# Reading an antibody interface on ExbD

A tryptophan, with its broad indole ring, sat near the start of a helix on our target, the biopolymer transporter ExbD from an Acidobacteriota bacterium. Around it lay a largely helical site that mixed acidic side chains with hydrophobic patches. The binder was an antibody Fv, made of a VH and a VL domain.

The target sequence: MRNRQQSQQSRTIVIQIVWTTNGQPPALKINQENVRWEDLETRLAEIYLKRAEKVAFVRGDADVDFQYVADVIDVAHHAGVERIGLLTEQPESGGE

The starting Fv: VH: EVQLQQSGAELVRPGASVKLSCTASGFSLNVNSIHWVKQRPEQGLEWIGRILAGLGITEYDPSFQGKATITADTSSNTAYLELSSLTSEDTAVYYCTRIRYYTPAGRAYWGQGTSVTVSS VL: DIQMTQSPASLSASVGETVTITCRASGNIDNRLAWYQQKQGKSPQLLVYNAYSLVDGVPSRFSGSGSGTQYSLKINSLQPEDFGSYYCQHYYQGPRLTFGGGTKLEVK

Predicted starting complex, target first:
């Protein structure tokens, strides 16, 4: 018997800000899907068309400039996300 | 190519209503916000409000509550601004705009503006 | 509501001069500031966003600076096409776009 109740936890939206190189903007993922900066707002709006709860989490690599974290939060709000949590568990920027 | 094409100039009498249109190409209004901005002759820019139609989000500056109504028709990819109970203070150019302030892809797309003249 | 006070309201300068336009916010806006140029009869054009970031295609003679409540747009070595009106605009904490009063840059 499949347990459909467990899949509702996998619907948590986590926006990852992945450090690339000095002087270059970071890469972005929504969960495990790569997304371009220019598409972030639209992709989030598409996701939240299908959801009752407008909640997202943001995780930035350690070396990511805070401006990019703030930009992602701002984009999420413009895309209709109502509550945004910050996560401190992130891939280490030098971690190999 | 992203474009915002606005409806033509309007000459209207005081007390009437007018409905302006802004048709988008190159992106969907269903999942992208459109803002409306007013500019009176020889004056600055004023934000009226925005719509994110697919999520049912419409927001207004308090000074435009009761004056302006922003709607959209996602099937025609067109946003609308309706202005009611027109007075000489409503004589202005009205812009629609799609703004993205994201690094590195920061861009702003503006319609050409619609001139509304309220003759007293 | 965080208000923007833009100065000067008008400015006369010659081609080749360097000018600076300033905006003061009534509270911290965390670099959520854009600069627009508007030529007569045309729509506004975005020059700078996030206080410092130049839009692709904007000449490098334009630069933004500042933090907190004080921001500036600098135009080095003015060109004839730079004359027109300039507006700052903050977008801090929401969808509201709050514009400064504008600066008209005229040829001397």
């Amino acid at each position: 018997m499949r347990n459909r109740q467990q899949s509702q936890q996998s619907r948590t939206i986590v926006i990852q800000i992945v450090w690339t190189t000095n002087g270059q903007p970071p890469a972005l993922k929504i969960n495990q899907e790569n997304v371009r900066w220019e598409d972030l707002e639209t992709r989030l709006a598409e996701i939240y068309l299908k959801r009752a709860e407008k909640v997202a989490f943001v995780r930035g690599d350690a070396d990511v400039d805070f401006q990019y974290v703030a930009d992602v939060i701002d984009v999420a709000h413009h895309a209709g996300v109502e509550r945004i949590g910050l996560l401190t568990e992130q891939p280490e920027s030098g971690g190999e | 190519e992203v474009q915002l094409q606005q409806s033509g100039a309007e000459l209207v009498r005081p007390g009437a209503s007018v409905k302006l249109s802004c048709t988008a190409s190159g992106f969907s209004l269903n999942v992208n916000s459109i803002h409306w901005v007013k500019q009176r002759p020889e004056q600055g820019l004023e934000w009226i409000g925005r719509i994110l139609a697919g999520l049912g989000i419409t927001e207004y500056d308090p000074s435009f509550q009761g004056k302006a109504t922003i709607t959209a028709d996602t099937s025609s990819n067109t946003a609308y601004l309706e202005l009611s109970s027109l007075t000489s203070e409503d004589t202005a150019v009205y812009y629609c705009t799609r703004i993205r302030y994201y690094t590195p892809a920061g861009r702003a797309y503006w319609g050409q503006g619609t001139s509304v003249t309220v003759s007293s | 509501d965080i208000q923007m006070t833009q100065s000067p309201a008008s400015l006369s300068a010659s081609v080749g001069e360097t000018v600076t336009i300033t905006c003061r916010a009534s509270g911290n806006i965390d670099n959520r500031l854009a600069w627009y140029q508007q030529k007569q009869g045309k729509s506004p054009q975005l020059l700078v966003y996030n206080a410092y970031s130049l839009v692709d295609g904007v000449p490098s003679r334009f630069s933004g600076s500042g933090s907190g409540t004080q921001y500036s747009l600098k135009i080095n070595s003015l060109q004839p096409e730079d004359f027109g009106s300039y507006y700052c605009q903050h977008y801090y904490q929401g969808p509201r776009l709050t514009f400064g009063g504008g600066t008209k840059l005229e040829v001397k």

All the structures and outcomes here were predicted by computation, and none was measured in the laboratory. Numbering runs sequentially along each chain, with no antibody scheme applied. Binder residues carry a VH or VL label, and unlabelled residues belong to the target. Each design was built on the baseline, the best design up to that point, and compared with it.

## 1. VH Tyr102 to His, VL Arg32 to Lys

VH Tyr102, in CDR-H3, hydrogen-bonded to Glu41 and packed against it and Val75. VL Arg32, in CDR-L1, formed salt bridges with Asp71 and Asp74 and bonded to the Ala70 backbone. With histidine and lysine in their places, the modelled interaction got weaker.

The histidine kept Val75 but traded Glu41 for Trp37, while the lysine held only Asp71. Lysine probably could not span the acidic patch as arginine's broad guanidinium group had, though either substitution could have been responsible.

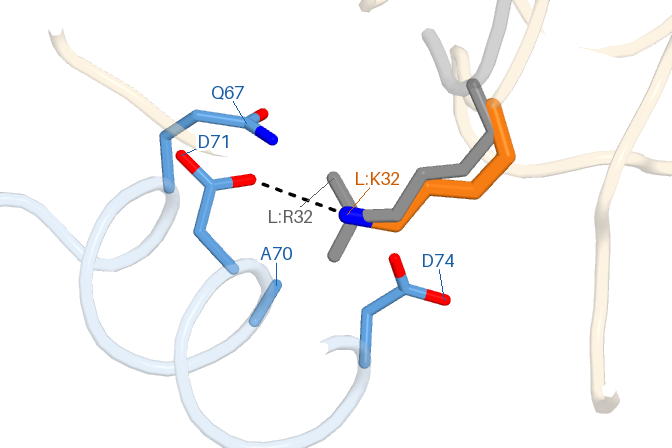
VL Arg32 to Lys near Ala70, Asp71 and Asp74, with the old side chain gray, the new one orange and target residues blue. Here and below, any dashes link polar atoms that lie close in one sampled model; a bond that most other predictions lack is treated as absent in the text.

## 2. VH Leu55 to Gly, VH Tyr102 to Gln

VH Leu55, in CDR-H2, lay against Ala45, Tyr48 and Leu49. It became glycine, while glutamine replaced the VH Tyr102 ring beside Glu41 and Val75. The modelled interaction became much weaker.

No reliable binding pose emerged. Stripping hydrophobic surface from both loops at once was a plausible cause.

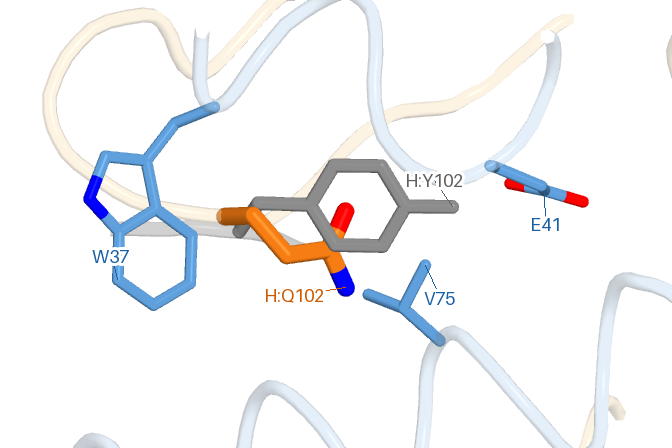
VH Tyr102 to Gln, shown with Trp37, Glu41 and Val75.

## 3. VH Tyr102 to Leu, VL Arg32 to Ala

Here leucine took the tyrosine's place by Glu41 and Val75, and alanine replaced the arginine facing Asp71 and Asp74. This pair greatly weakened the modelled interaction.

The Fv could not be placed with confidence. Neither new side chain could form a hydrogen bond or salt bridge, which presumably left the target's acids without partners.

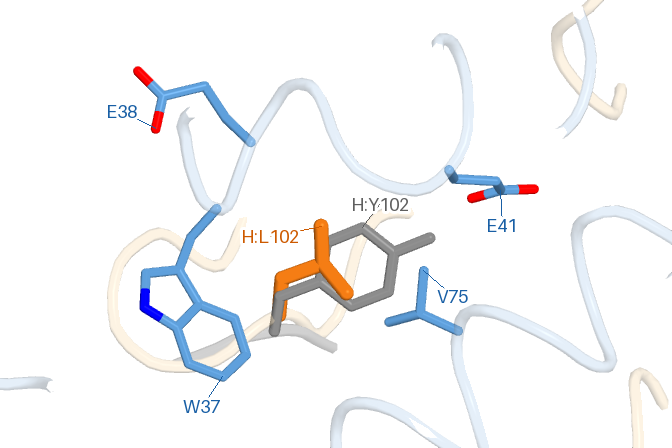
VH Tyr102 to Leu beside Trp37, Glu38, Glu41 and Val75.

## 4. VH Ser33 to Asp, VH Arg50 to Ile

VH Ser33, in CDR-H1, only brushed Glu41 and His78, while VH Arg50, in CDR-H2, hydrogen-bonded to the His78 backbone. Changing them to aspartate and isoleucine made the modelled interaction far weaker.

The pose was uncertain, but the chemistry suggested two problems: aspartate would bring negative charge toward Glu41, and isoleucine could not replace the arginine's hydrogen bond.

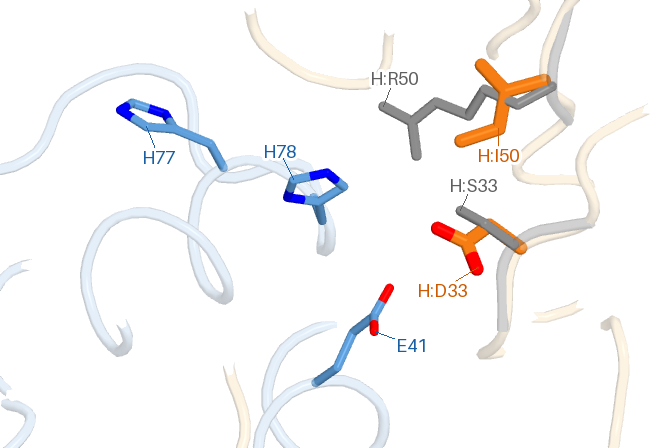
VH Arg50 to Ile and VH Ser33 to Asp, overlaid on the baseline pose near Glu41 and His78.

## 5. VH Val31 to Trp, VH Leu52 to Phe

VH Val31, in CDR-H1, nestled against Thr42, Ala45, Glu46 and Leu49, and VH Leu52, in CDR-H2, rested on Ala79. Both became aromatic. The result was a much weaker modelled interaction.

No dependable arrangement was found. The original side chains already reached the helices, so there may have been no room for rings.

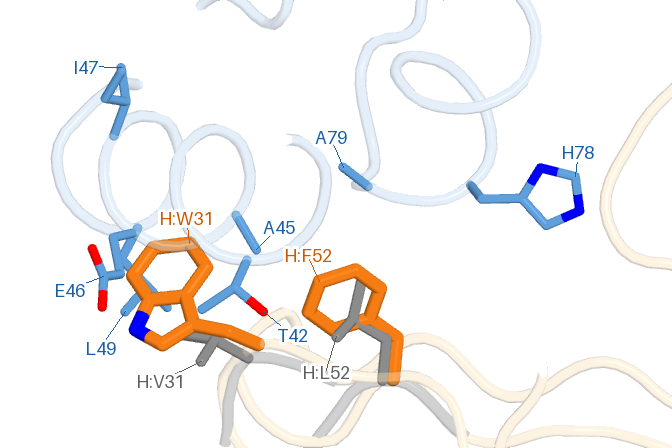
VH Val31 to Trp and VH Leu52 to Phe, overlaid on the baseline pose by Thr42, Ala45, Leu49 and Ala79.

## 6. VH Leu52 to Phe, VH Thr103 to Leu

The phenylalanine opposite Ala79 was now paired with leucine at VH Thr103, a CDR-H3 residue that touched Tyr68. The modelled interaction weakened sharply.

Again the pose was unresolved. Sharing a substitution with design 5 cast suspicion on VH Phe52, although it was never tried alone.

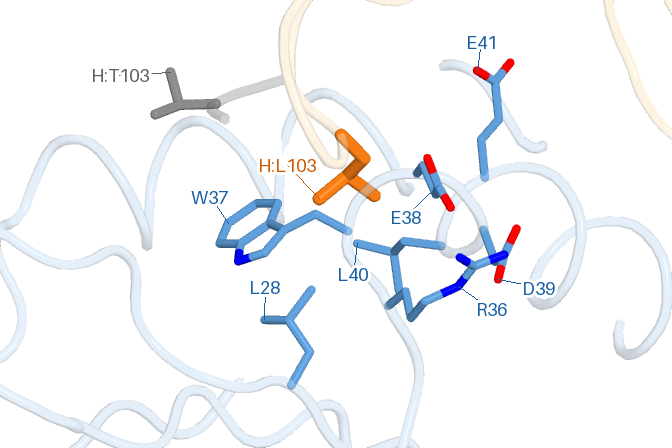
VH Thr103 to Leu, overlaid on the baseline pose near Trp37, Glu38 and Glu41.

## 7. VH Thr58 to Ile, VH Arg100 to Tyr

VH Thr58, in CDR-H2, had no steady contact with the target. VH Arg100, in CDR-H3, leaned on Glu38 and bonded to its backbone. With isoleucine and tyrosine, the modelled interaction got stronger, and this design became the baseline.

The tyrosine bonded to the Trp37 backbone, and nearby VH Tyr102 gained packing against Asp71, Asp74 and His78. A resettled CDR-H3 seemed the likeliest explanation. The isoleucine still made no lasting contact, though it could have acted indirectly.

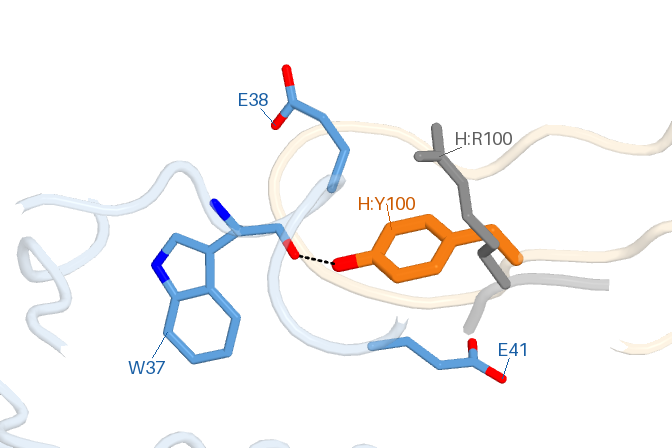
VH Arg100 to Tyr, shown with Trp37, Glu38 and Glu41.

## 8. VH Leu55 to Phe, VH Tyr100 to Gly

Phenylalanine replaced the leucine on Ala45, Tyr48 and Leu49, and glycine replaced the tyrosine bonded to Trp37. Together they weakened the modelled interaction.

The phenylalanine kept the leucine's contacts and added Lys54 and Gly80. The glycine, however, only grazed Glu41, and VH Thr103 lost its packing on Pro25. A looser CDR-H3 may have outweighed the wider contact in CDR-H2.

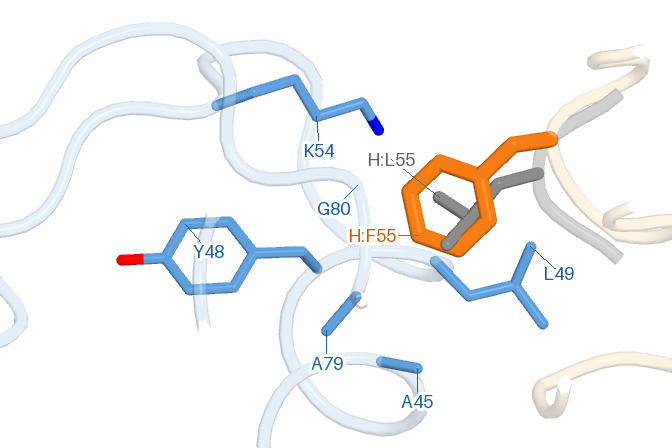
VH Leu55 to Phe among Ala45, Tyr48, Leu49, Lys54 and Gly80.

## 9. VL Arg32 to Gln, VL Gly94 to Arg

The arginine paired with Asp71 and Asp74 became glutamine, and VL Gly94, a CDR-L3 residue just within reach of His78, became arginine. The modelled interaction came out far weaker.

There was no trustworthy pose to inspect. Net charge was unchanged, which suggested that the location of the positive charge mattered, or that CDR-L3 needed its glycine.

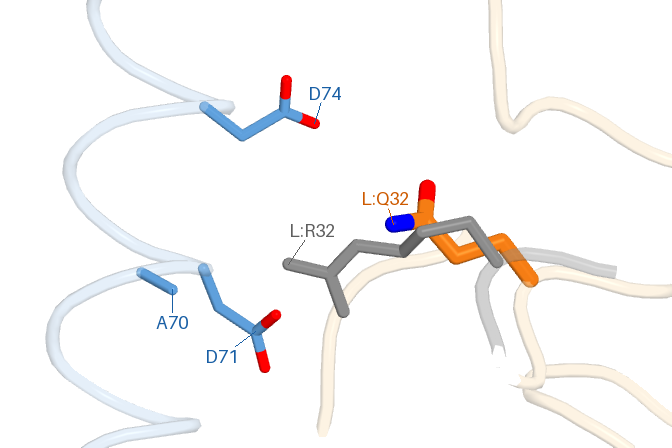
VL Arg32 to Gln near Ala70, Asp71 and Asp74.

## 10. VH Tyr100 to His, VH Thr103 to Ser

VH Tyr100 bonded to the Trp37 backbone, and VH Thr103 by now packed against Pro25 and Trp37. Shrinking them to histidine and serine gave a weaker modelled interaction.

The histidine rested on Glu38 without that bond, the serine scarcely reached Trp37, and VH Tyr102 came away from His78. The loop had apparently lost contact with nothing much to compensate.

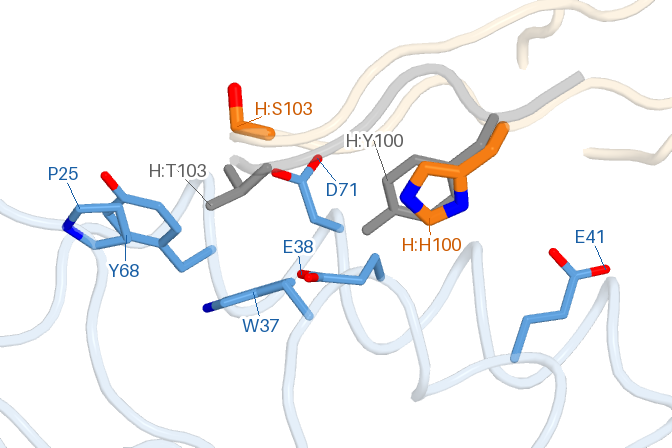
VH Thr103 to Ser and VH Tyr100 to His, shown with Pro25, Trp37 and Glu38.

## 11. VH Gly54 to Phe, VH Thr103 to Tyr

VH Gly54, in CDR-H2, skimmed Leu49, while VH Thr103 sat against Pro25 and Trp37. With an aromatic ring at each position, the modelled interaction grew much weaker.

No convincing pose formed. Either ring could have crowded the target, and the glycine may have allowed a backbone turn that other residues disfavor.

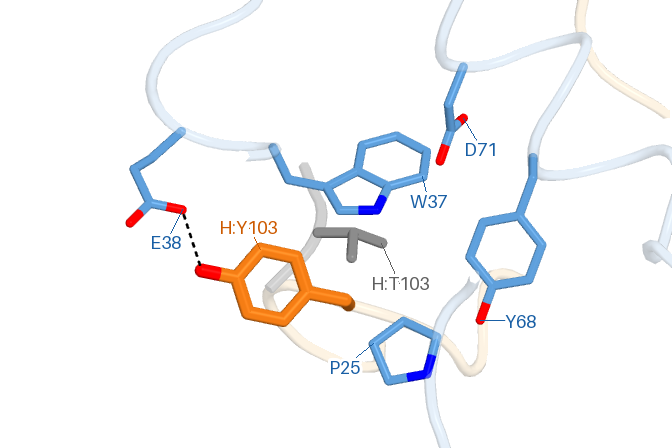
VH Thr103 to Tyr near Pro25, Trp37 and Tyr68.

## 12. VH Tyr101 to Lys, VH Thr103 to Asn

VH Tyr101, in CDR-H3, had no consistent target contact. It became lysine, and the threonine on Pro25 and Trp37 became asparagine. The modelled interaction strengthened, giving a new baseline.

The lysine formed a salt bridge with Asp74 and lay against His78, while the asparagine merely brushed Glu38. VH Ser33 gained a hydrogen bond to Glu41, and VH Arg50 gained one to His78. Meanwhile VH Tyr100 lost its Trp37 bond, and VH Tyr102 left Asp74 and Val75. The new charge pair probably helped, but its share could not be separated from the asparagine's.

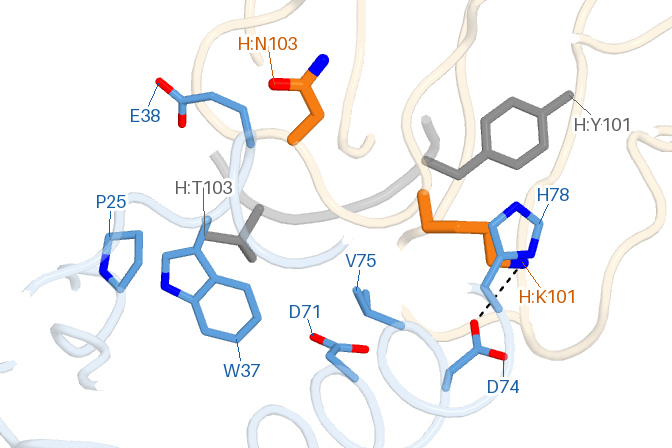
VH Thr103 to Asn and VH Tyr101 to Lys, shown with Trp37, Glu38, Asp74 and His78.

## 13. VH Gly54 to Leu, VL Gln93 to Leu

VH Gly54 lightly touched Leu49, and VL Gln93, in CDR-L3, lightly touched Asp74. Leucine at both positions left the modelled interaction far weaker.

The binding geometry was unclear. As in design 11, a side chain at VH position 54 may not have fitted, and a hydrophobic group would also be a poor neighbor for Asp74.

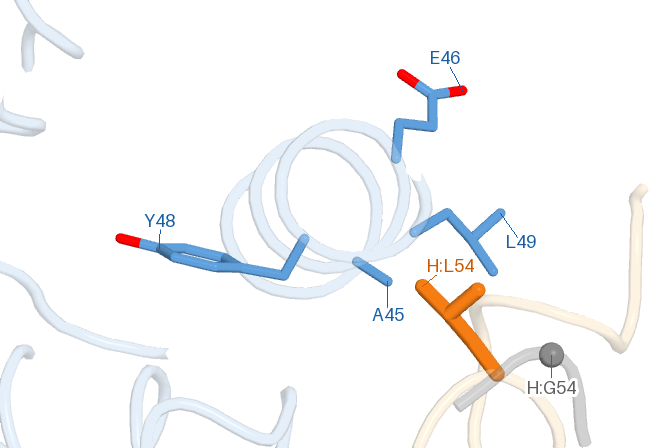
VH Gly54 to Leu, overlaid on the baseline pose beside Ala45, Tyr48 and Leu49.

## 14. VL Tyr91 to Lys, VL Gly94 to Arg

In CDR-L3, VL Tyr91 made glancing contact with Asp74, and the VL Gly94 backbone now hydrogen-bonded to it. Both residues became basic. A large weakening of the modelled interaction followed.

The lysine found no steady partner, the arginine hardly met Asp74, and VH Ala105 lost its packing on Glu38. With VH Lys101 and VL Arg32 already serving the acidic patch, extra charge may have had nothing to pair with.

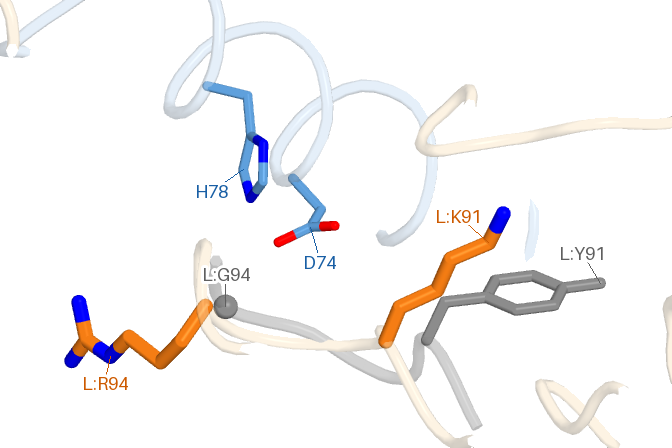
VL Gly94 to Arg and VL Tyr91 to Lys near Asp74 and His78.

## 15. VH Leu55 to Met, VL Asp30 to His

Methionine replaced the leuc­ine on Ala45, Tyr48 and Leu49, and histidine replaced VL Asp30, a CDR-L1 residue at the fringe of Gln67. The modelled interaction got stronger, and both substitutions were carried forward.

The methionine kept those contacts and extended to Lys54 and Gly80, while the histidine packed against Gln67. Phenylalanine had reached just as far in the weaker design 8, so reach alone guaranteed nothing. Removing a negative charge near an acidic surface may also have helped.

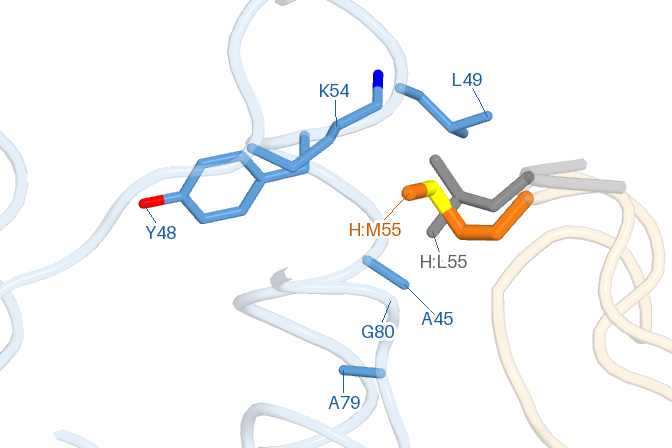
VH Leu55 to Met among Ala45, Tyr48, Leu49, Lys54 and Gly80.

## 16. VL Tyr91 to Leu

The tyrosine at the edge of Asp74 was changed to leucine, with nothing else altered. This strengthened the modelled interaction, and the design became the baseline.

The leucine packed against His78. VH Lys101 gained packing on Asp74, VL Tyr92 bonded to Gln67, and VH Ser33 added a backbone bond to Glu41, although VL Gly94 lost its bond to Asp74. The benefit belonged to this substitution, perhaps because a compact hydrophobic side chain let the surfaces settle together.

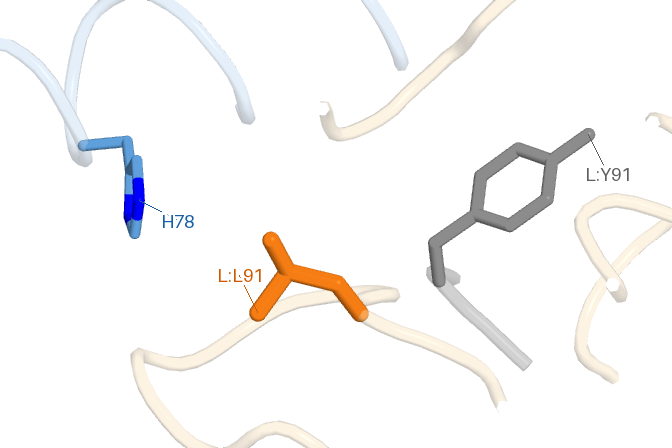
VL Tyr91 to Leu beside His78.

## 17. VH Tyr100 to Phe

VH Tyr100, now resting on Glu38, became phenylalanine and so lost only its hydroxyl. The modelled interaction was essentially unchanged, and the baseline kept its tyrosine.

The phenylalanine packed on Glu38 in the same way, suggesting that the hydroxyl contributed little by this stage.

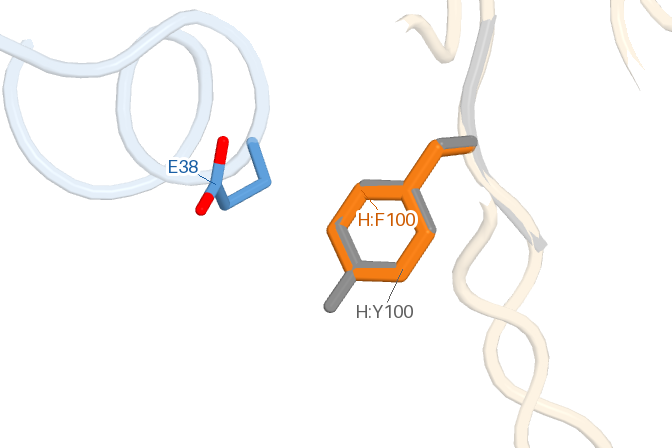
VH Tyr100 to Phe beside Glu38.

## What this target wants from a binder

Design 16 was the best overall, with a confidently predicted interface and a far stronger modelled interaction than the start. It carried VH Met55, Ile58, Tyr100, Lys101 and Asn103, along with VL His30 and Leu91.

The final Fv: VH: EVQLQQSGAELVRPGASVKLSCTASGFSLNVNSIHWVKQRPEQGLEWIGRILAGMGIIEYDPSFQGKATITADTSSNTAYLELSSLTSEDTAVYYCTRIYKYNPAGRAYWGQGTSVTVSS VL: DIQMTQSPASLSASVGETVTITCRASGNIHNRLAWYQQKQGKSPQLLVYNAYSLVDGVPSRFSGSGSGTQYSLKINSLQPEDFGSYYCQHLYQGPRLTFGGGTKLEVK

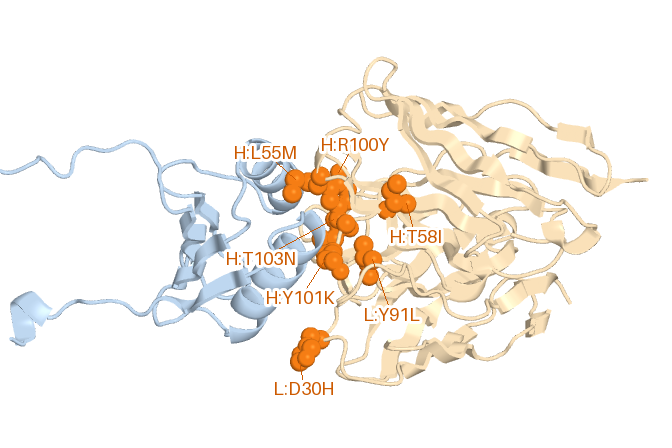
The final complex, with the target pale blue, the binder pale orange and side chains that differ from the start as orange spheres.

The predictions favored positive side chains placed directly opposite the target's acids: VL Arg32 at Asp71, VH Lys101 at Asp74, VH Arg98 at Glu41 and VH Arg107 at Glu38, though the last also lay near the like-charged Arg36. Polar partners completed this network, with VH Asn32 at Thr42, VH Ser33 at Glu41, VH Arg50 at His78, and VL His30 and Tyr92 at Gln67.

For packing, they favored nonaromatic hydrophobic residues at VH positions 31, 52 and 55, covering the patch around Ala45, Tyr48, Leu49 and Ala79, and leucine at VL position 91 against His78. Rings suited CDR-H3, where tyrosine or phenylalanine at VH position 100 lay on Glu38, and VH Tyr102 joined VH Pro104 against Pro25 and Trp37.

Most of the cautions came from paired substitutions and were therefore less certain. The predictions favored keeping VL Arg32, VH Arg50, VH Tyr102 and the glycines at VH position 54 and VL position 94. They also favored avoiding bulky residues at VH positions 31, 52 and 103, an acid facing Glu41, and added positive charge with no partner in reach.